Designing a nanobody against a HicB-like antitoxin

The target is a protein from the Microgenomates group that contains a HicB-like antitoxin domain, and the sequence shown may be only part of it. The binder is a nanobody of 126 residues.

Target sequence: MIPNFYLSGVAIVLRTYDKTPWGEIMYNIAMAKKVRKNVLNYRVIIEKERYDDGSIVYSASCPTLGVFDYGDSIEEVQTSIKDGIESAIEFLTEQGREIPTDIPEESIVTFTEVKIPPKSVNLIAA

Starting nanobody: EVQLQASGGGLVQAGGSLRLSCAASGRTHRISAAAWFRQAPGKEREFVTAIIMLNDSTSYTDSVKGRFTISRDNAKNTVYLEMNSLKPEDTAVYYCATVQRIQVDGIPLPSAYEYWGQGTQVTVSS

A model of the two together, with the target as the first chain:
């Protein structure tokens, strides 16, 4: 295997055996990294909330910036929280404050199954 | 659109207690935060306390920590302010307010809130 070579180690992790000239590969990796440098990333946690009257809303939170919002659909709340994040960045910039960000490659979200301990059955939230 | 009705104010002697209520109607499931503000005569409106609906996180201005407690009752769409060990300095009109989108550092700012109750007078005598 000819190893993929990277200018950053971030843009693309490919196992490739193509015949593409190495110069073109390095150029494409550099352009991909340049595009990624033009954005900031934030994790957003969206949860569906169900109420006794049958209504459904979606909450969104950006823990890194402390931005919270609600919407009637996932699409609505994604748009709304993005606007909130952009406003927070503008606010921090106007104050000359450091703008925290997330690094997507350093975050992993998983679900872990555990057995229900017998004494716990009646204590589990619905 | 949310309508807020604050109530529960009154006259009480120093060291006494009161519980304020803020009943919400309308589109109440999109409220991300609720807060109490107060305005003493000749003073600007100041932040007292807030609760974030997503996780029930609370914050308090320093002068009321340990004496005031914010809470909510989702079934009644009502936010409460329990005030204990009242001092003459707590005399003010108390306003409740809500907002759908929480902005960075916005929780203590009156300008961050969309909907306001009409206020309820609290008078603490010596």
């Amino acid at each position: 295997m000819i190893p993929n070579f990277y200018l950053s180690g971030v843009a693309i992790v490919l196992r490739t055996y193509d015949k593409t000239p190495w110069g073109e590969i390095m150029y494409n990796i550099a352009m991909a990294k340049k595009v990624r440098k033009n954005v900031l990333n934030y994790r957003v946690i969206i949860e569906k909330e169900r109420y006794d009257d049958g209504s459904i809303v979606y909450s969104a939170s950006c823990p890194t910036l402390g931005v919270f919002d609600y919407g009637d659909s996932i699409e609505e709340v994604q748009t709304s929280i993005k606007d909130g994040i952009e406003s927070a960045i503008e606010f921090l910039t106007e104050q000359g404050r450091e703008i925290p960000t997330d690094i997507p490659e350093e975050s992993i979200v998983t679900f872990t199954e555990v057995k229900i301990p017998p004494k716990s059955v009646n204590l589990i939230a619905a | 659109e949310v309508q807020l009705q604050a109530s529960g104010g009154g006259l009480v002697q120093a060291g006494g207690s009161l519980r304020l209520s803020c009943a919400a109607s309308g589109r109440t499931h999109r409220i991300s935060a609720a807060a109490w503000f107060r305005q003493a005569p000749g003073k600007e409106r100041e932040f007292v306390t807030a609760i974030i609906m997503l996780n029930d996180s609370t914050s308090y201005t320093d002068s009321v920590k340990g004496r005031f407690t914010i809470s909510r009752d989702n079934a009644k769409n009502t936010v409460y302010l329990e005030m204990n060990s009242l001092k003459p300095e707590d005399t003010a009109v108390y306003y409740c307010a809500t907002v759908q989108r929480i902005q960075v550092d916005g929780i203590p700012l009156p300008s961050a809130y969309e909907y306001w109750g009409q206020g309820t007078q609290v008078t603490v005598s010596s």

The site spans target strands bearing Tyr51, Phe68, Asp69 and Tyr70, helical residues from Glu76 to Leu92, and the loop residues Asp53, Asp72 and Arg97. Numbering runs sequentially along each chain and follows no antibody scheme.

All structures and outcomes here come from computation, not experiment. Each variant is built from, and compared with, the best design so far, called the parent sequence.

1. Where does the H29R variant stand against the parent sequence in predicted binding? Far ahead. In CDR1, His29 rests against the target's Tyr51 and hydrogen bonds to its Asp53 and Ser55. Arginine keeps the Tyr51 and Ser55 contacts and forms a salt bridge with Asp53, so a full positive charge probably suits this spot. The binder's Arg30 also gains packing on target Asp72, and its Ser32 gains hydrogen bonds to the backbone of target Phe68 and Asp69. These gains appear to outweigh losses in CDR3, where Arg101 gives up a salt bridge to target Asp69 and Val104 leaves target Ala88 and Phe91. H29R is carried forward.

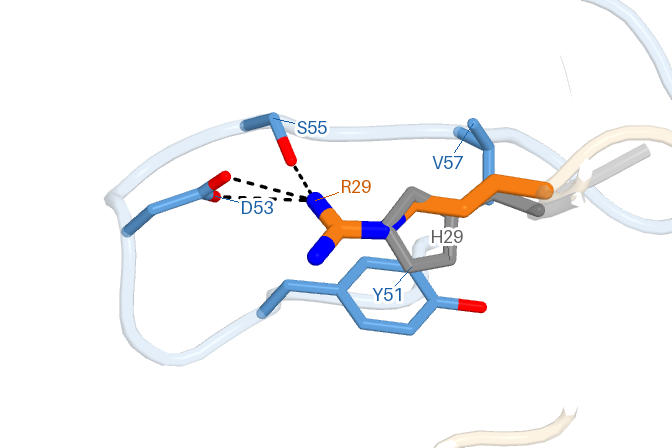
H29R near Tyr51, Asp53 and Ser55, with the old side chain in gray, the new one in orange and target residues in blue. The close-ups each come from a single predicted structure, whose polar contacts are dashed; only those that persist from model to model count as bonds in the text.

2. What would you expect if Q100L were applied to the binder? Expect much weaker binding. Gln100, in CDR3, hydrogen bonds to the target's Asp69 and to the backbone of its Tyr70. Leucine has no polar side-chain group to do this, which may be why the variant finds no dependable position on the target. Gln100 stays.

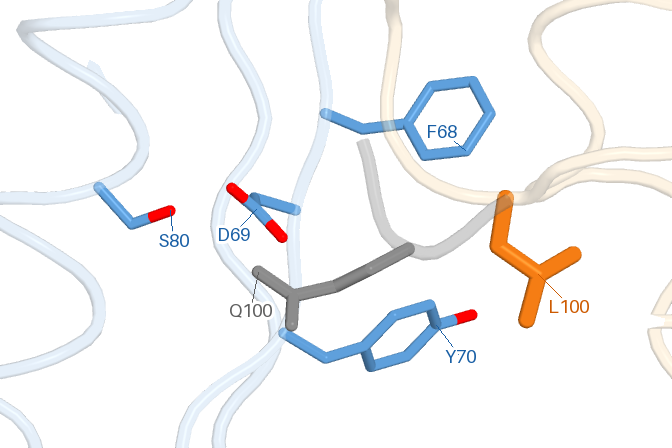
Q100L beside the target's Phe68, Asp69, Tyr70 and Ser80.

3. Suppose S32H and L54F were present. Would the nanobody become a poorer binder? Yes, it is predicted to be far poorer. Ser32 in CDR1 hydrogen bonds to the backbone of target Phe68 and Asp69, and both it and Leu54 in CDR2 lie against Phe68. The variant cannot be placed with confidence. The larger rings may crowd this strand, though either change could be responsible, and neither is kept.

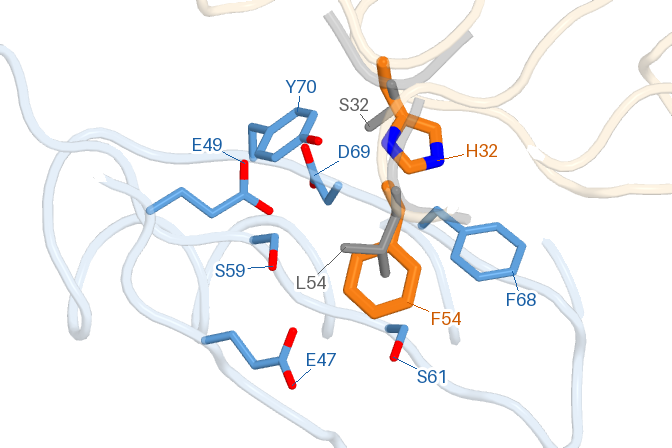
S32H and L54F with the target's Glu49, Phe68, Asp69 and Tyr70.

4. Would R29W together with R101T be a gain or a loss for binding? A large predicted loss. Tryptophan cannot reproduce Arg29's salt bridge with target Asp53. Arg101, in CDR3, lies across the target's Val67, Asp69, Asp83 and Gly84 and hydrogen bonds to its Ser80, backbone included, and threonine is probably too short for that span. No reliable bound arrangement emerges, and the two effects cannot be separated. Both arginines stay.

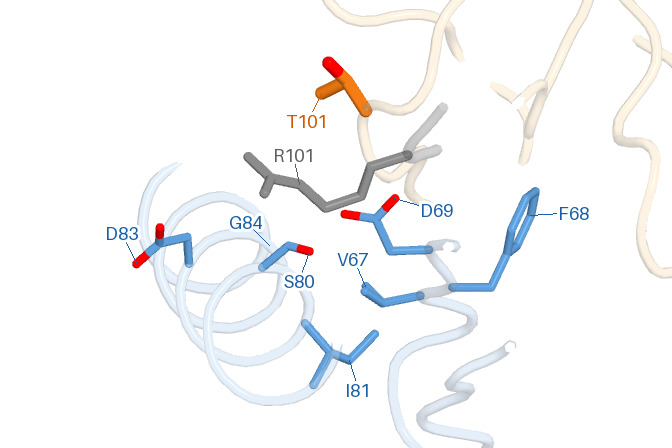
R101T among the target's Val67, Asp69, Ser80, Asp83 and Gly84.

5. Is the variant with L54I and R101F a stronger binder than the parent sequence? No, it is modelled as much weaker. Isoleucine alters the shape of the binder side chain resting on target Phe68. Phenylalanine offers bulk at 101, but neither a hydrogen bond for target Ser80 nor a charge to complement the nearby aspartates. The fit becomes uncertain, and the pair is dropped without revealing whether L54I alone is tolerated.

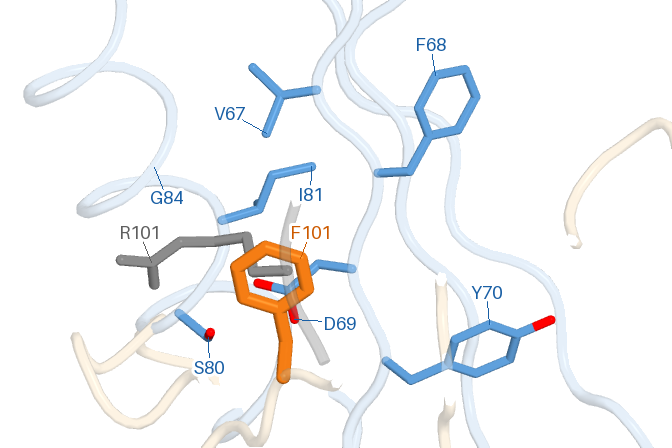
R101F, laid onto the parent's pose, near the target's Val67, Asp69, Ser80 and Gly84.

6. Is S32F combined with Q100Y beneficial, detrimental or neutral? Strongly detrimental, by prediction. The binder's Ser32 and Gln100 both hydrogen bond along the target strand from Phe68 to Tyr70. Aromatic rings may be too bulky there, and tyrosine's hydroxyl would sit differently from glutamine's amide. With no trustworthy complex to inspect, neither change can be singled out. The parent sequence stands.

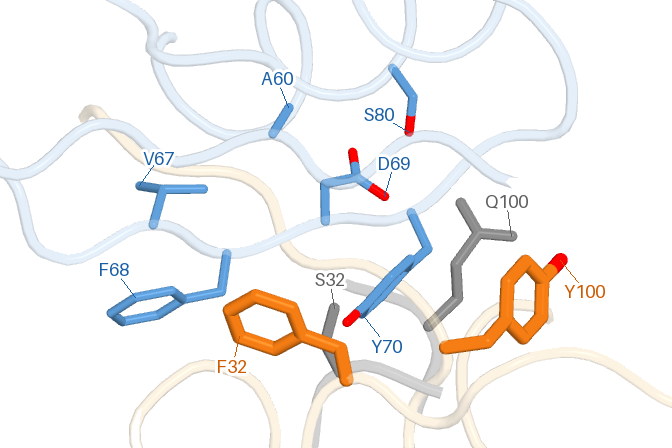
S32F and Q100Y, laid onto the parent's pose, beside the target's Phe68, Asp69 and Tyr70.

7. Where does the variant with R27L and R29Q stand in predicted binding? Far behind the parent sequence. These CDR1 arginines form salt bridges with the target, Arg27 with Asp72 and Arg29 with Asp53. Both replacements are neutral, and the variant has no clear placement. Lost charge pairing is a plausible cause, although each position's share is unknown. Neither change is retained.

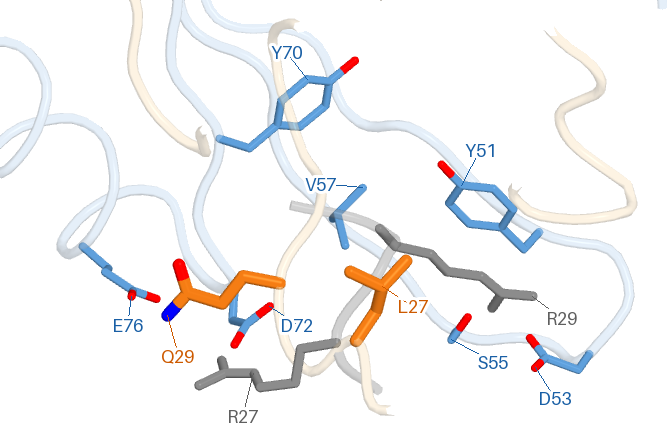
R27L and R29Q, laid onto the parent's pose, near the target's Tyr51, Asp53, Ser55 and Asp72.

8. What would you expect from I102D? Expect binding to weaken greatly. Ile102, in CDR3, pairs its backbone with that of target Phe68 and also packs against that residue. Aspartate could in principle keep the backbone bond, but it puts a negative charge in a hydrophobic contact on an already acidic surface. That probably explains why no convincing complex is found. Ile102 stays.

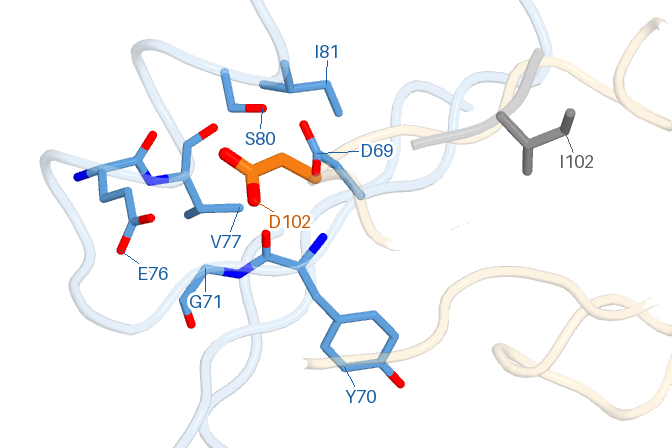
I102D, laid onto the parent's pose, with the target's Asp69, Tyr70, Glu76 and Ser80.

9. Suppose D105N were present. Would the nanobody bind more poorly? Yes, much more poorly in the model. Asp105, in CDR3, lies against the target's Phe91 and forms a salt bridge with its Arg97. Asparagine is nearly the same size but uncharged, and it holds no lasting contact with the target. The binder's Arg101 also loses touch with target Val67, and its Val104 with target Phe68. The charge seems to anchor this part of the loop, and Asp105 is kept.

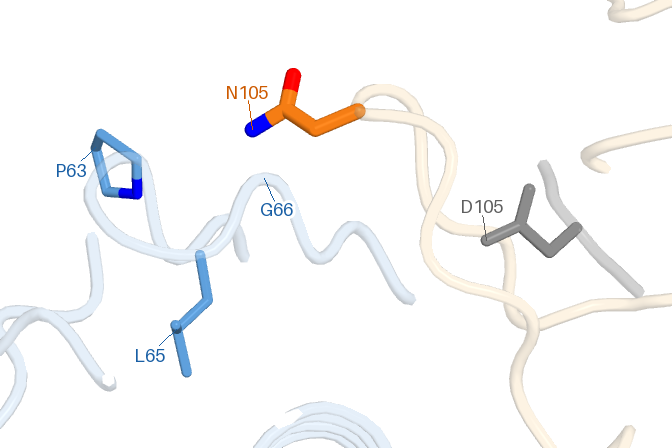
D105N, with the old binder laid onto the new pose, near the target's Pro63, Leu65 and Gly66.

10. Would R30P be a gain or a loss? A large computed loss. Arg30, in CDR1, packs against the target's Tyr70 and Asp72 and forms salt bridges with its Asp72 and Glu76. Proline touches target Val57 and Tyr70 but pairs with neither acid. The binder's Arg27 and Arg29 lose their salt bridges too, and Arg29 leaves target Tyr51, suggesting that proline disturbs the loop as well as removing a charge. The change is discarded.

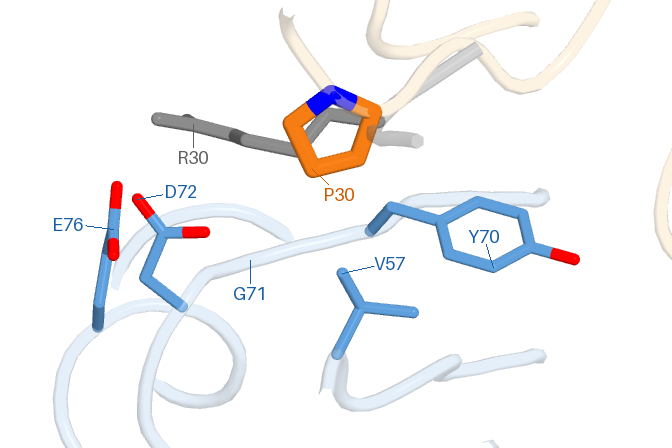
R30P beside the target's Val57, Tyr70, Asp72 and Glu76.

11. Is the M53Y variant a stronger binder than the parent sequence? No, the two are predicted to be about equivalent. The binder's Met53, in CDR2, only grazes target Tyr70, and tyrosine does the same. The position seems too peripheral for this swap to matter. Met53 remains.

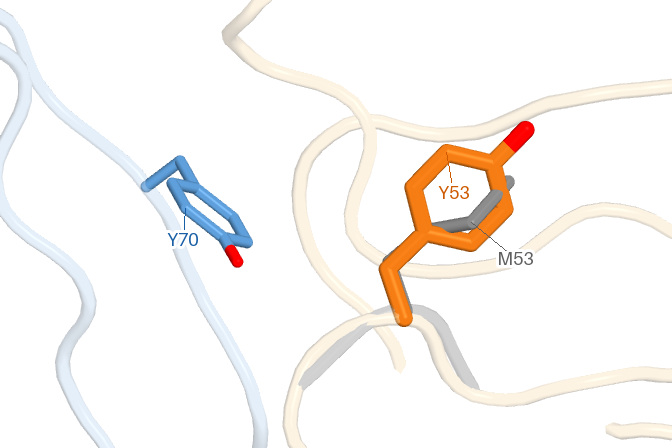
M53Y near the target's Tyr70.

12. Is R29F with R30N beneficial, detrimental or neutral? It is predicted to be highly detrimental. Phenylalanine might still rest on target Tyr51, but neither new residue can replace the arginines' salt bridges to target Asp53, Asp72 and Glu76. The variant's position on the target is unresolved. This fits a need for positive charge in CDR1 without isolating either change, and both are set aside.

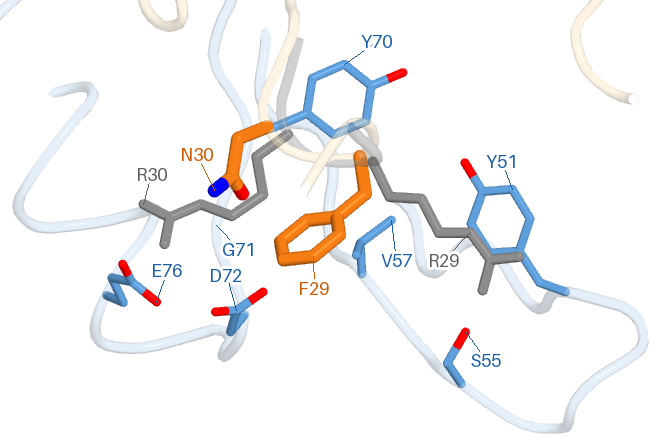
R29F and R30N, laid onto the parent's pose, near the target's Tyr51, Tyr70, Asp72 and Glu76.

13. Where does the R101S variant stand in predicted binding? A long way behind the parent sequence. Serine can hydrogen bond, but it lacks the reach that lets Arg101 cover the target's Val67, Asp69, Asp83 and Gly84 while bonding to its Ser80. No dependable complex results. This change comes alone, so it shows that the position matters in itself. Together with the threonine and phenylalanine variants, it suggests a need for length combined with a polar, positive tip. Arg101 stays.

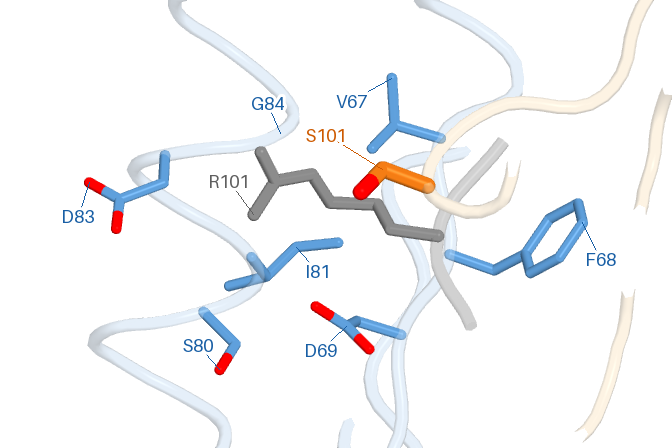
R101S among the target's Val67, Asp69, Ser80, Asp83 and Gly84.

14. What would you expect if Q103F and P110A were applied to CDR3? Expect stronger binding, probably. Gln103 hydrogen bonds to the backbone of target Leu65 and touches target Val67 and Ala88. Phenylalanine gives up that bond but nestles among the target's Leu65, Val67, Ala88, Phe91 and Leu92, a hydrophobic patch well suited to an aromatic ring. The binder's Arg101 loses its contact with Val67. Neither proline nor alanine at 110 makes a persistent target contact. The contacts point toward Phe103, but P110A could act through loop shape, and neither is tested alone. Both are carried forward.

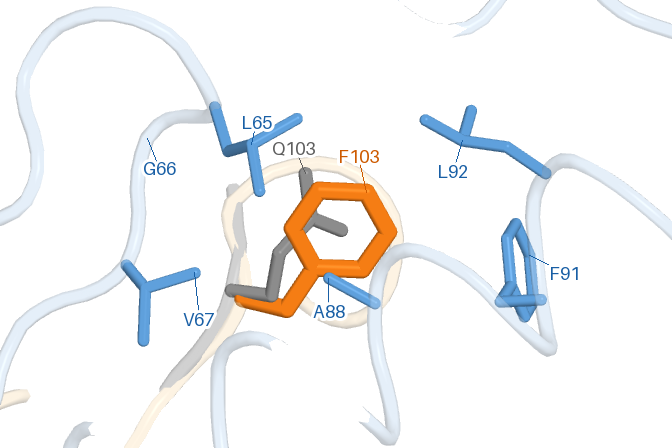
Q103F among the target's Leu65, Val67, Ala88, Phe91 and Leu92.

15. Suppose R30K were present. Would the nanobody become a poorer binder? No, it is predicted to be about as good as before. Lysine preserves Arg30's salt bridges with target Asp72 and Glu76 and its packing on target Tyr70 and Asp72, and it also touches target Gly71. A long, positive side chain appears to be enough here. With no clear gain, Arg30 stays.

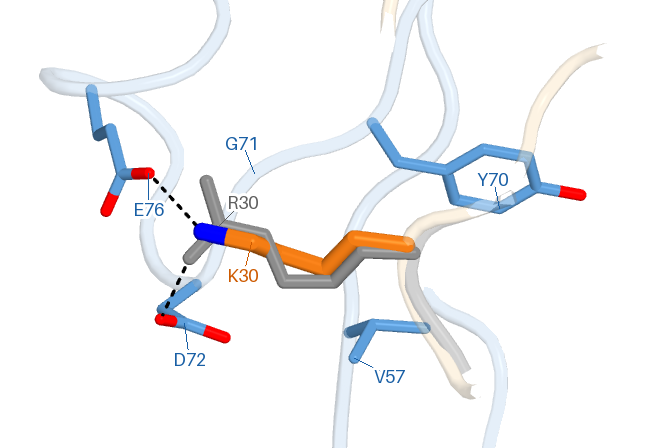
R30K beside the target's Tyr70, Gly71, Asp72 and Glu76.

The best design overall carries H29R, Q103F and P110A. It is predicted to bind far better than the starting nanobody, and its interface is modelled with confidence.

Final nanobody: EVQLQASGGGLVQAGGSLRLSCAASGRTRRISAAAWFRQAPGKEREFVTAIIMLNDSTSYTDSVKGRFTISRDNAKNTVYLEMNSLKPEDTAVYYCATVQRIFVDGIPLASAYEYWGQGTQVTVSS

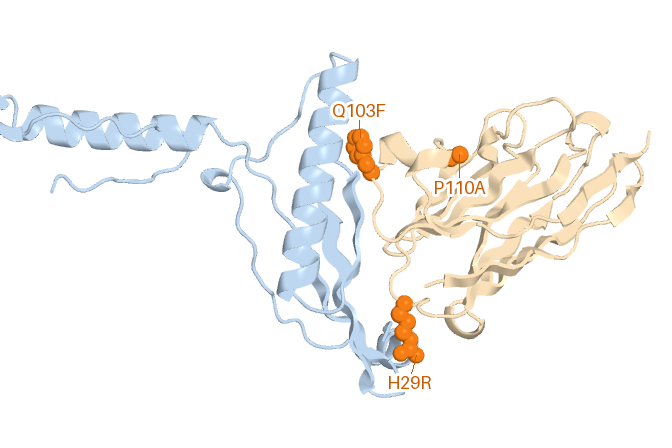
The whole final complex, with the target in pale blue, the binder in pale orange and the side chains that differ from the start as orange spheres.

What does this target want from a binder? In CDR1, the predictions favor positive side chains facing the target's acids: arginine at 29 for Asp53, and arginine or lysine at 30 for Asp72 and Glu76. The binder's Arg27 also pairs with target Asp72, while its small Ser32 and aliphatic Leu54 meet target Phe68, although these three are only ever changed alongside other residues.

In CDR3, the predictions favor Gln100 for hydrogen bonds to target Asp69 and Tyr70, the long Arg101 for reaching target Ser80, and hydrophobic Ile102 against target Phe68. The backbones of the binder's Ile102 and Val104 pair with the target strand at Phe68 and Gly66. Phe103, favored in combination with Ala110, fills the target's hydrophobic patch, and Asp105 supplies the negative charge for target Arg97.

The predictions argue against removing the binder's paired charges, or placing proline at 30, leucine at 100, a short side chain at 101 or an acid at 102. Less certainly, they also disfavor bulky rings at 32.